# Side-chain swaps in a minibinder against a PadR family regulator

The binder covered a surface made of helices and neighboring strands on a PadR family transcriptional regulator from Glutamicibacter. Every structure and binding effect described here was predicted by computation, not measured.

Target sequence: MLEQREKIATNIRKGVLEYCVLGSLASEDKYGLELAEELTKLHLTAGEGSLYPLLARMKTAGLVETRWEEGGAGRKRKYYSITDRGRVMLKEFRAVWADITEQVEQLLGGQDGEAS

Starting binder, 69 residues: SEEEARVEFLVYEVENLDPARTTPDEVVALLKRLGGRRAARRAIEELLRDPGFPNRAFMAEVRRAFLAQ

Predicted starting complex, target first:
């Protein structure tokens, strides 16, 4: 039973993960490891290994950008920030998500508690 | 190709680690575990050639550790 629930959740998370990254970065710029830790803590990703290819694709799509910042010991760490295009995409996602959530609830919910 | 995708994956993994908290031997072990010896070698060489990658001295140490095995 718990295994079936987790399979369903995994499929849903795959469809929303990109926008969760944008939402996290809209709050503040972050290192890749900080992003991975936050999303894992919220159970939005299965592990850090899948996040970095996604970040690379999001950069190519112009949704995020990167810079190298001082990370200690004379070495640099890769920092991510949301772009204006990324903010537009996040806003669109919020509207789509609200609509889809309402539609699913109408189909599955008790609002049609009438017989037949 | 599958190997090219694997090399890209390894490059991204190295770009997002904290090299100040990771030894060259640990990076070699990680790369070999995730992609195998051939892909690990290619990823190391790609990072050393990338003008946008700043931690070159560290990556040179990684290459040295890789070749010593």
């Amino acid at each position: 039973m718990l295994e079936q629930r987790e399979k369903i959740a995994t499929n849903i998370r795959k469809g929303v993960l990109e926008y969760c990254v944008l939402g996290s970065l809209a709050s503040e710029d972050k290192y890749g490891l900080e992003l991975a830790e936050e999303l894992t803590k919220l159970h939005l990703t299965a592990g850090e290994g899948s996040l970095y290819p996604l970040l690379a694709r999001m950069k190519t799509a112009g949704l995020v950008e990167t810079r190298w910042e001082e990370g200690g010991a004379g070495r640099k760490r890769k920092y991510y920030s949301i772009t204006d295009r990324g903010r537009v995409m996040l806003k669109e996602f919020r509207a789509v998500w609200a609509d889809i959530t309402e539609q699913v609830e109408q189909l599955l919910g008790g609002q049609d508690g009438e017989a037949s | 190709s599958e190997e090219e995708a694997r090399v890209e994956f390894l490059v991204y993994e190295v770009e997002n680690l904290d090299p100040a908290r990771t030894t060259p031997d640990e990076v070699v072990a990680l790369l070999k575990r995730l992609g195998g010896r051939r892909a690990a070698r290619r990823a190391i060489e790609e990072l050393l050639r990338d003008p946008g990658f700043p931690n070159r001295a560290f990556m040179a140490e990684v290459r040295r550790a890789f070749l010593a095995q």

The binder's first helix lay against target Gly49, Tyr52, Pro53 and Ala56, while two of its loops reached target Trp68 and the stretch from Arg75 to Arg77. Each trial made one or more swaps in the running best, initially the starting binder, and was compared with it.

## Trial 1: P19L/D50E/F53K

With P19L/D50E/F53K, the binder's predicted hold loosened sharply. Binder Pro19 had touched target Arg75 and Phe53 had rested on target Trp68, whereas Asp50 had no steady contact. The variant could not be placed reliably. Putting a charge beside Trp68 was a plausible cause, though it was not isolated.

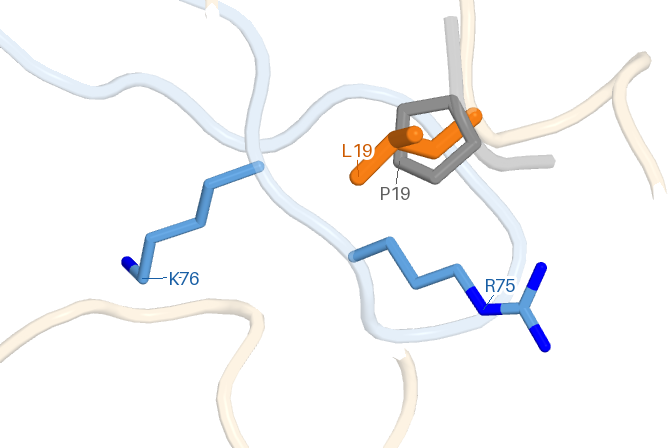
P19L near target Arg75 and Lys76, overlaid on the earlier pose, with the old side chain gray, the new one orange and target residues blue. Only one of the repeated predictions is pictured each time, with dashes for its possible hydrogen bonds; the discussion ignores those that don't recur across predictions.

## Trial 2: Y12A/E13W/F58Q

Y12A/E13W/F58Q was computed to be unfavorable for binding. Binder Tyr12 had covered target Tyr52, Pro53 and Ala56, but alanine only grazed Tyr52. Binder Trp13 added contacts with target Glu48 and Gly49, Gln58 still met target Arg75, and Arg21 gained a salt bridge to target Glu37. Losing the Tyr12 ring may have outweighed these additions.

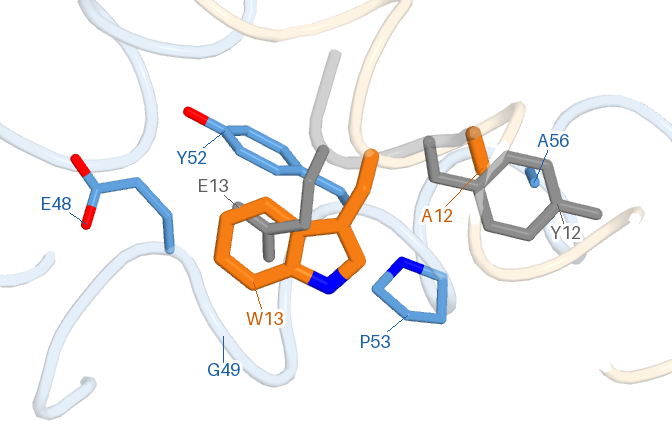
E13W and Y12A with target Glu48, Gly49, Tyr52, Pro53 and Ala56.

## Trial 3: E13D/E15R/N16D

The model suggested that E13D/E15R/N16D severely hindered recognition, and no dependable complex emerged. Binder Glu13 had touched target Tyr52, Glu15 had formed a salt bridge with target Lys78, and Asn16 had hydrogen-bonded to target Tyr80. Arginine would face a like charge, and Asp16 would bring a charge between two target tyrosines. Either could have contributed.

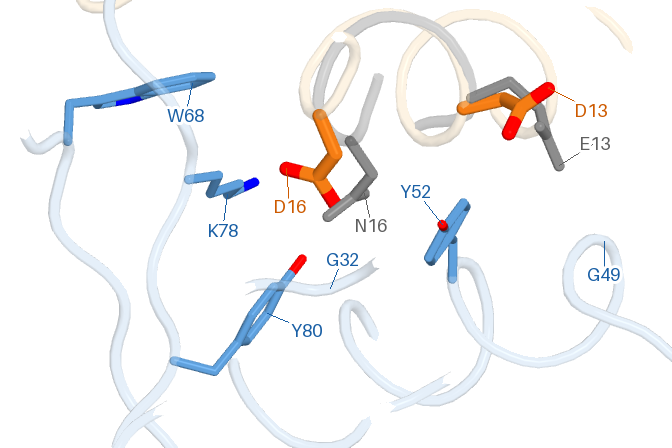
N16D and E13D overlaid on the earlier pose, near target Gly49, Tyr52 and Tyr80.

## Trial 4: P19L

P19L alone gave a predicted gain and became the running best. Like proline, binder Leu19 lay against target Arg75 and made a backbone hydrogen bond to it. The differences arose elsewhere: binder Asn16 gained contact with target Gly32 and a backbone hydrogen bond with Leu33, binder Ala20 reached target Gly72, and binder Phe9 left target Pro53. Removing proline's backbone constraint may have let the loop settle closer.

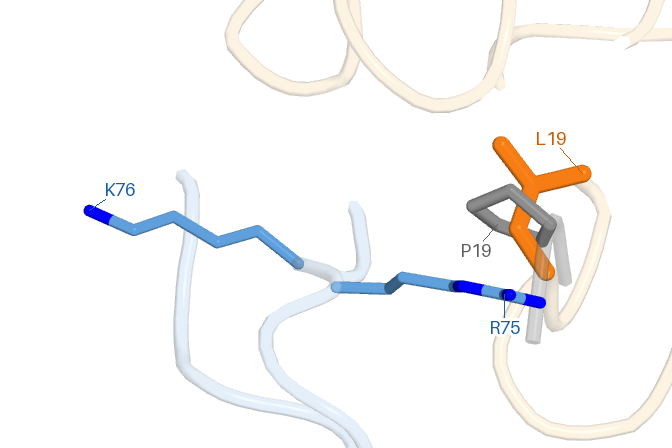
P19L beside target Arg75 and Lys76.

## Trial 5: Y12E/E13R/L19F

With Y12E/E13R/L19F, the modelled grip weakened. Binder Glu12 formed a salt bridge with target Lys78 but gave up Tyr52 and Pro53. Binder Arg13 stayed on target Tyr52 and Phe19 added target Trp68, while Asn16 lost its new contacts. As in trial 2, removing Tyr12 accompanied a decline, although other swaps were again present.

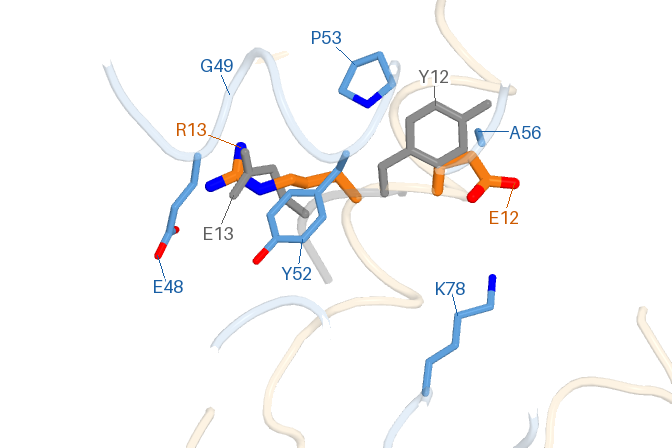
Y12E and E13R with target Tyr52, Pro53, Ala56 and Lys78.

## Trial 6: F53L

The predicted effect of F53L was strongly unfavorable. Binder Phe53 had rested against target Trp68, and with leucine no trustworthy pose was found. Because leucine is also hydrophobic, the site probably needed the flat aromatic face or its bulk.

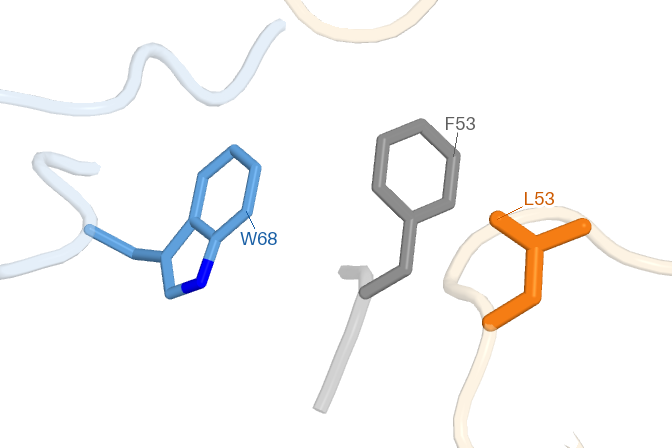
F53L beside target Trp68.

## Trial 7: E13Q/R21H/P54A

According to the model, E13Q/R21H/P54A greatly impaired recognition, leaving the pose uncertain. Binder Glu13 had met target Tyr52, and Pro54 had touched target Trp68 and Lys76. Any relief from removing binder Arg21, which sat near the like-charged target Arg77, did not rescue the variant.

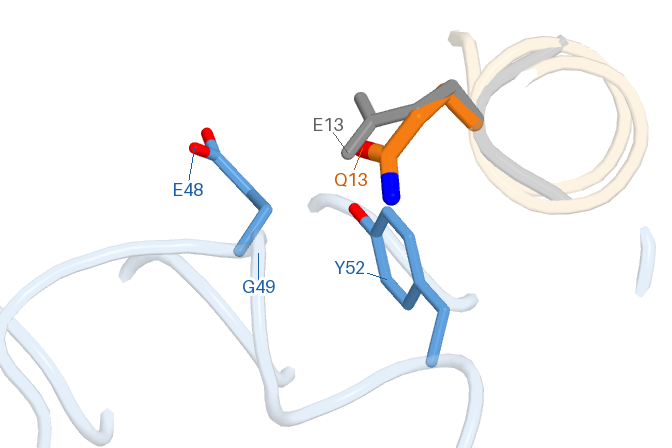
E13Q overlaid on the earlier pose, near target Glu48, Gly49 and Tyr52.

## Trial 8: A20E/P54S/F58Y

The computed verdict on A20E/P54S/F58Y was a large loss, with no reliable placement. The swaps made three nonpolar contacts more polar: binder Ala20 on target Gly72, Pro54 on target Trp68 and Lys76, and Phe58 on target Arg75. Their effects could not be separated.

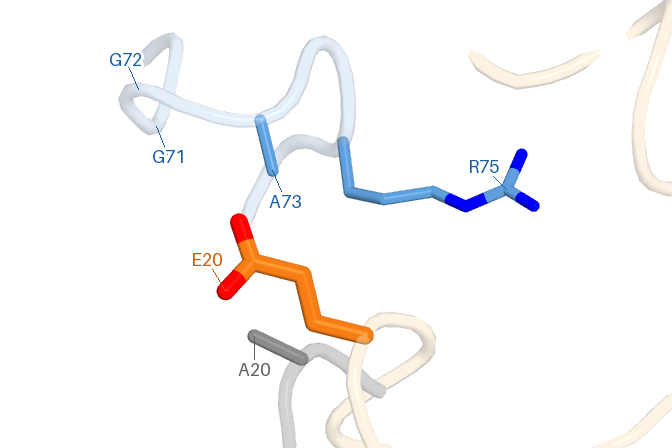
A20E near target Gly71, Gly72, Ala73 and Arg75.

## Trial 9: E13G/E15S/A20T

With E13G/E15S/A20T, the expected hold became far weaker and the binding mode was unresolved. Serine could not reproduce binder Glu15's salt bridge to target Lys78. Glycine removed the side chain facing target Tyr52 and may have destabilized the binder's helix, while threonine added bulk beside target Gly72.

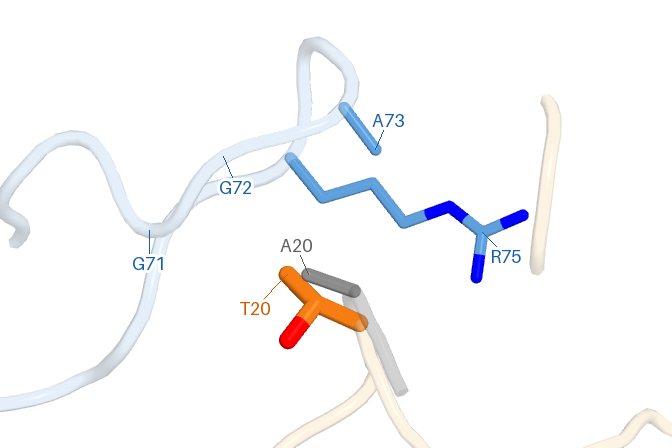
A20T near target Gly71, Gly72, Ala73 and Arg75.

## Trial 10: E13T/A20L/R21Y

E13T/A20L/R21Y was predicted to be highly unfavorable. The new side chains made only glancing contacts: binder Thr13 with target Tyr52, Leu20 with target Gly71 to Ala73 and Arg75, and Tyr21 with target Arg77. Binder Leu19 also lost its packing against target Arg75, suggesting that the bulkier loop fitted less snugly.

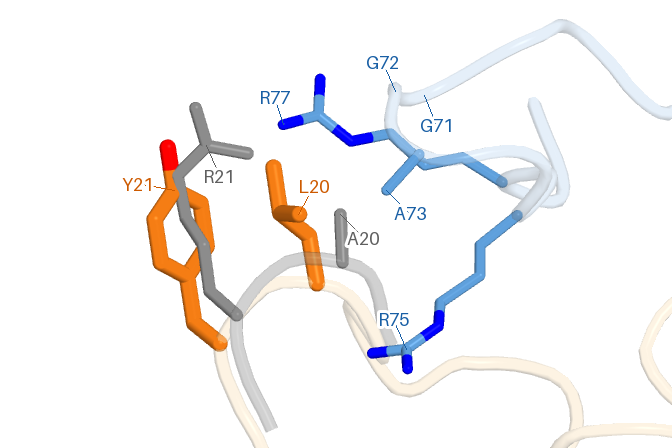
A20L and R21Y with target Gly71, Gly72, Ala73, Arg75 and Arg77.

## Trial 11: E13Y

The model indicated that E13Y left recognition about the same, so it was not kept. Binder Tyr13 retained target Tyr52 and added Glu48, and binder Phe9 regained target Pro53. However, binder Tyr12 lost target Tyr52, so the changes may have cancelled.

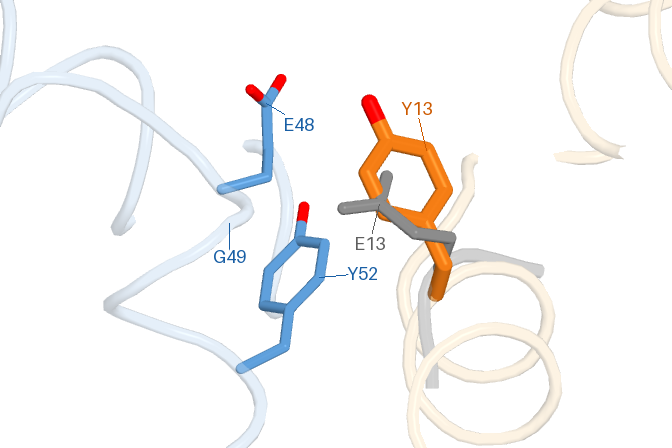
E13Y with target Glu48, Gly49 and Tyr52.

## Trial 12: L19Q

L19Q registered as a predicted loss. Binder Gln19 kept both the packing and the backbone hydrogen bond with target Arg75, so the contacts did not explain the decline. Leucine may better suit the hydrocarbon portion of that arginine.

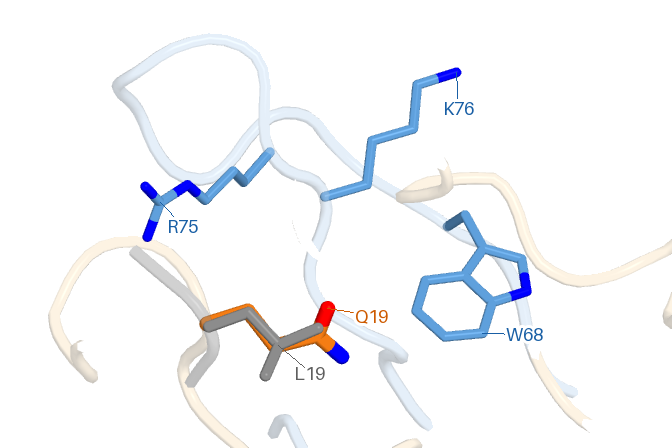
L19Q with target Trp68, Arg75 and Lys76.

## Trial 13: F9H/E15K/A20W

With F9H/E15K/A20W, the computed hold slackened drastically, and the binder could not be positioned with confidence. Histidine made the binder's contact with target Gly49 more polar, lysine reversed the charge facing target Lys78, and tryptophan put a large ring beside target Gly72. No single cause could be assigned.

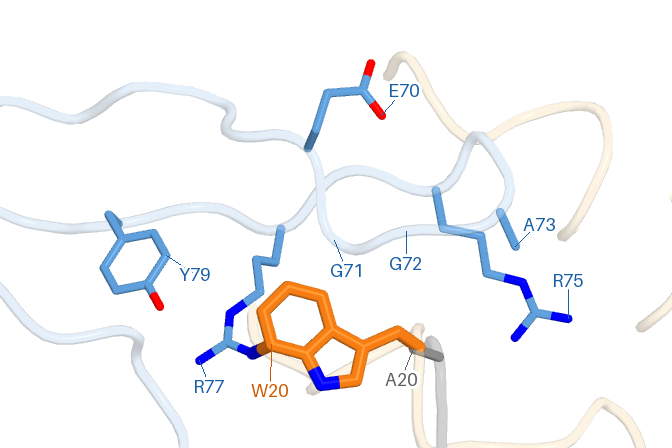
A20W near target Glu70 to Ala73, Arg75, Arg77 and Tyr79.

## Trial 14: F58K

F58K had a strongly unfavorable predicted effect and yielded no credible pose. Binder Phe58 had lain against target Arg75. An aromatic ring can interact well with arginine, whereas lysine would likely repel it.

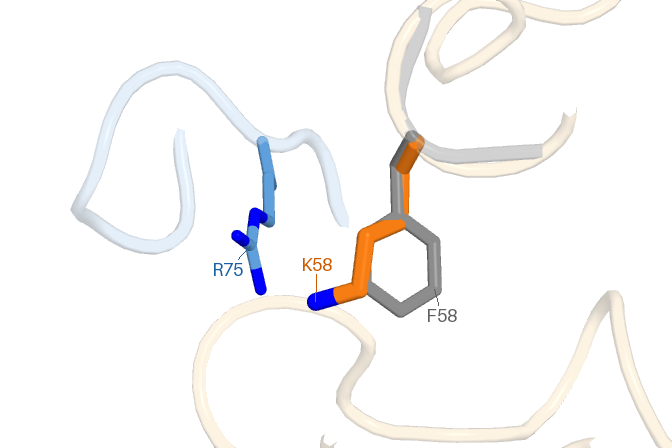
F58K overlaid on the earlier pose, beside target Arg75.

## Trial 15: P54V

The model suggested that P54V badly disrupted recognition, again leaving the pose in doubt. Binder Pro54 had touched target Trp68 and Lys76. Valine is nonpolar and similar in size, so proline's ring shape or its restraint on the loop probably mattered.

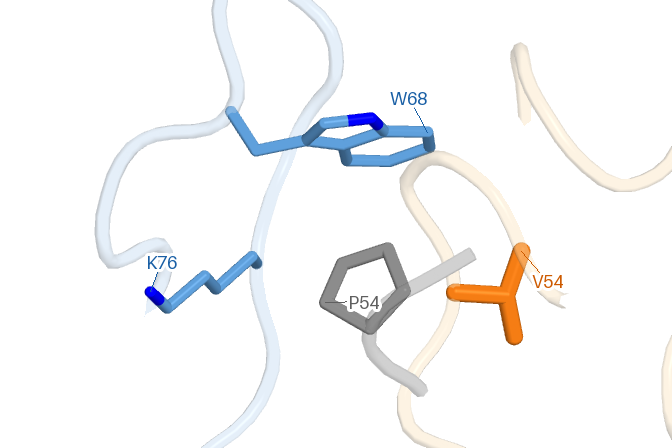
P54V overlaid on the earlier pose, near target Trp68 and Lys76.

## Trial 16: F9L/E13Y/F66L

F9L/E13Y/F66L produced a large predicted gain and became the running best. Binder Leu9 met target Pro53, whereas Phe9 had touched Gly49. Binder Tyr13 now spanned target Glu48, Gly49 and Tyr52 and hydrogen-bonded to the Gly49 backbone. Position 66, in the binder's fourth helix, had no steady target contact before or after.

Since E13Y alone had been neutral, the gain required at least one of the other swaps. The smaller Leu9 may have made room for Tyr13, but an indirect effect of F66L could not be excluded.

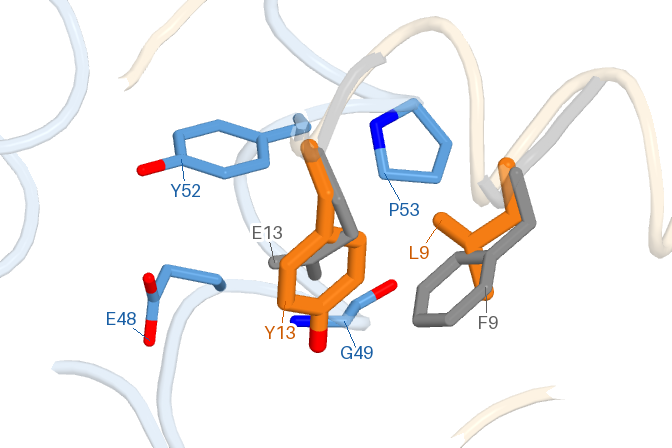
E13Y and F9L with target Glu48, Gly49, Tyr52 and Pro53.

## Trial 17: F58L

With F58L, the predicted hold loosened greatly. The binder adopted a different pose, in which Leu58 had no steady target contact. Together with F58K, this suggested that the Phe58 ring against target Arg75 helped anchor the binder, and that hydrophobicity alone was insufficient.

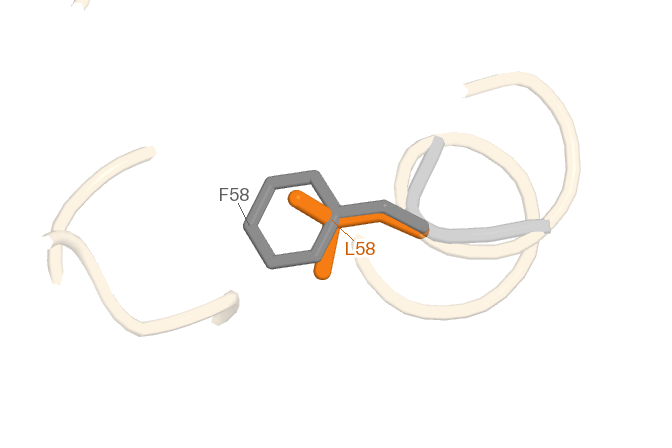
F58L, with the old binder overlaid on the new pose and no target residue near enough to draw.

## The resulting design

The overall best came from trial 16 and carried F9L/E13Y/P19L/F66L. It was predicted to bind far better than the starting binder, with a confidently modelled interface.

Final binder: SEEEARVELLVYYVENLDLARTTPDEVVALLKRLGGRRAARRAIEELLRDPGFPNRAFMAEVRRALLAQ

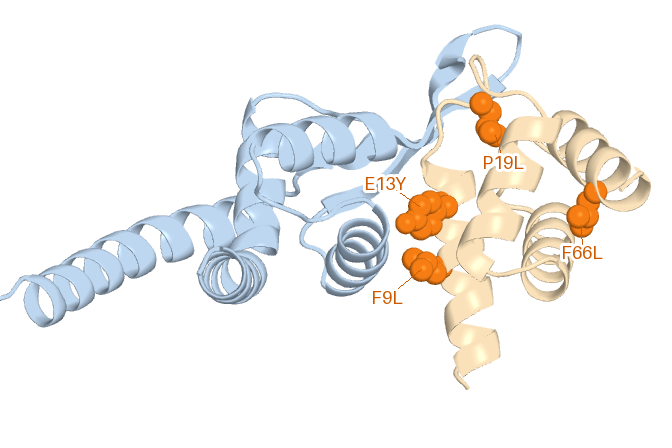
The final complex, with the target pale blue, the binder pale orange and side chains that differ from the start as orange spheres.

## What the predictions favor on this target

The predictions favored aromatic rings at binder Phe53, against target Trp68, and Phe58, against target Arg75, along with proline at binder position 54, beside target Trp68 and Lys76. Every single swap at these positions was very costly, even to another nonpolar residue. At binder position 19, also against target Arg75, leucine was preferred to proline or glutamine.

Along the binder's first helix, the favored arrangement placed Tyr12 over target Tyr52, Pro53 and Ala56, Tyr13 at the target Gly49 backbone, and Leu9 on target Pro53. Tyr13 helped only as part of the set with Leu9 and Leu66.

Evidence from combined swaps, and therefore less certain, favored keeping Tyr12, an acid at binder position 15 facing target Lys78, Asn16 bonded to target Tyr80, and a small Ala20 beside target Gly72. The predictions argued against adding positive charge opposite target Lys78 or Arg75, enlarging binder position 20, and giving up the rings at binder positions 53, 54 and 58.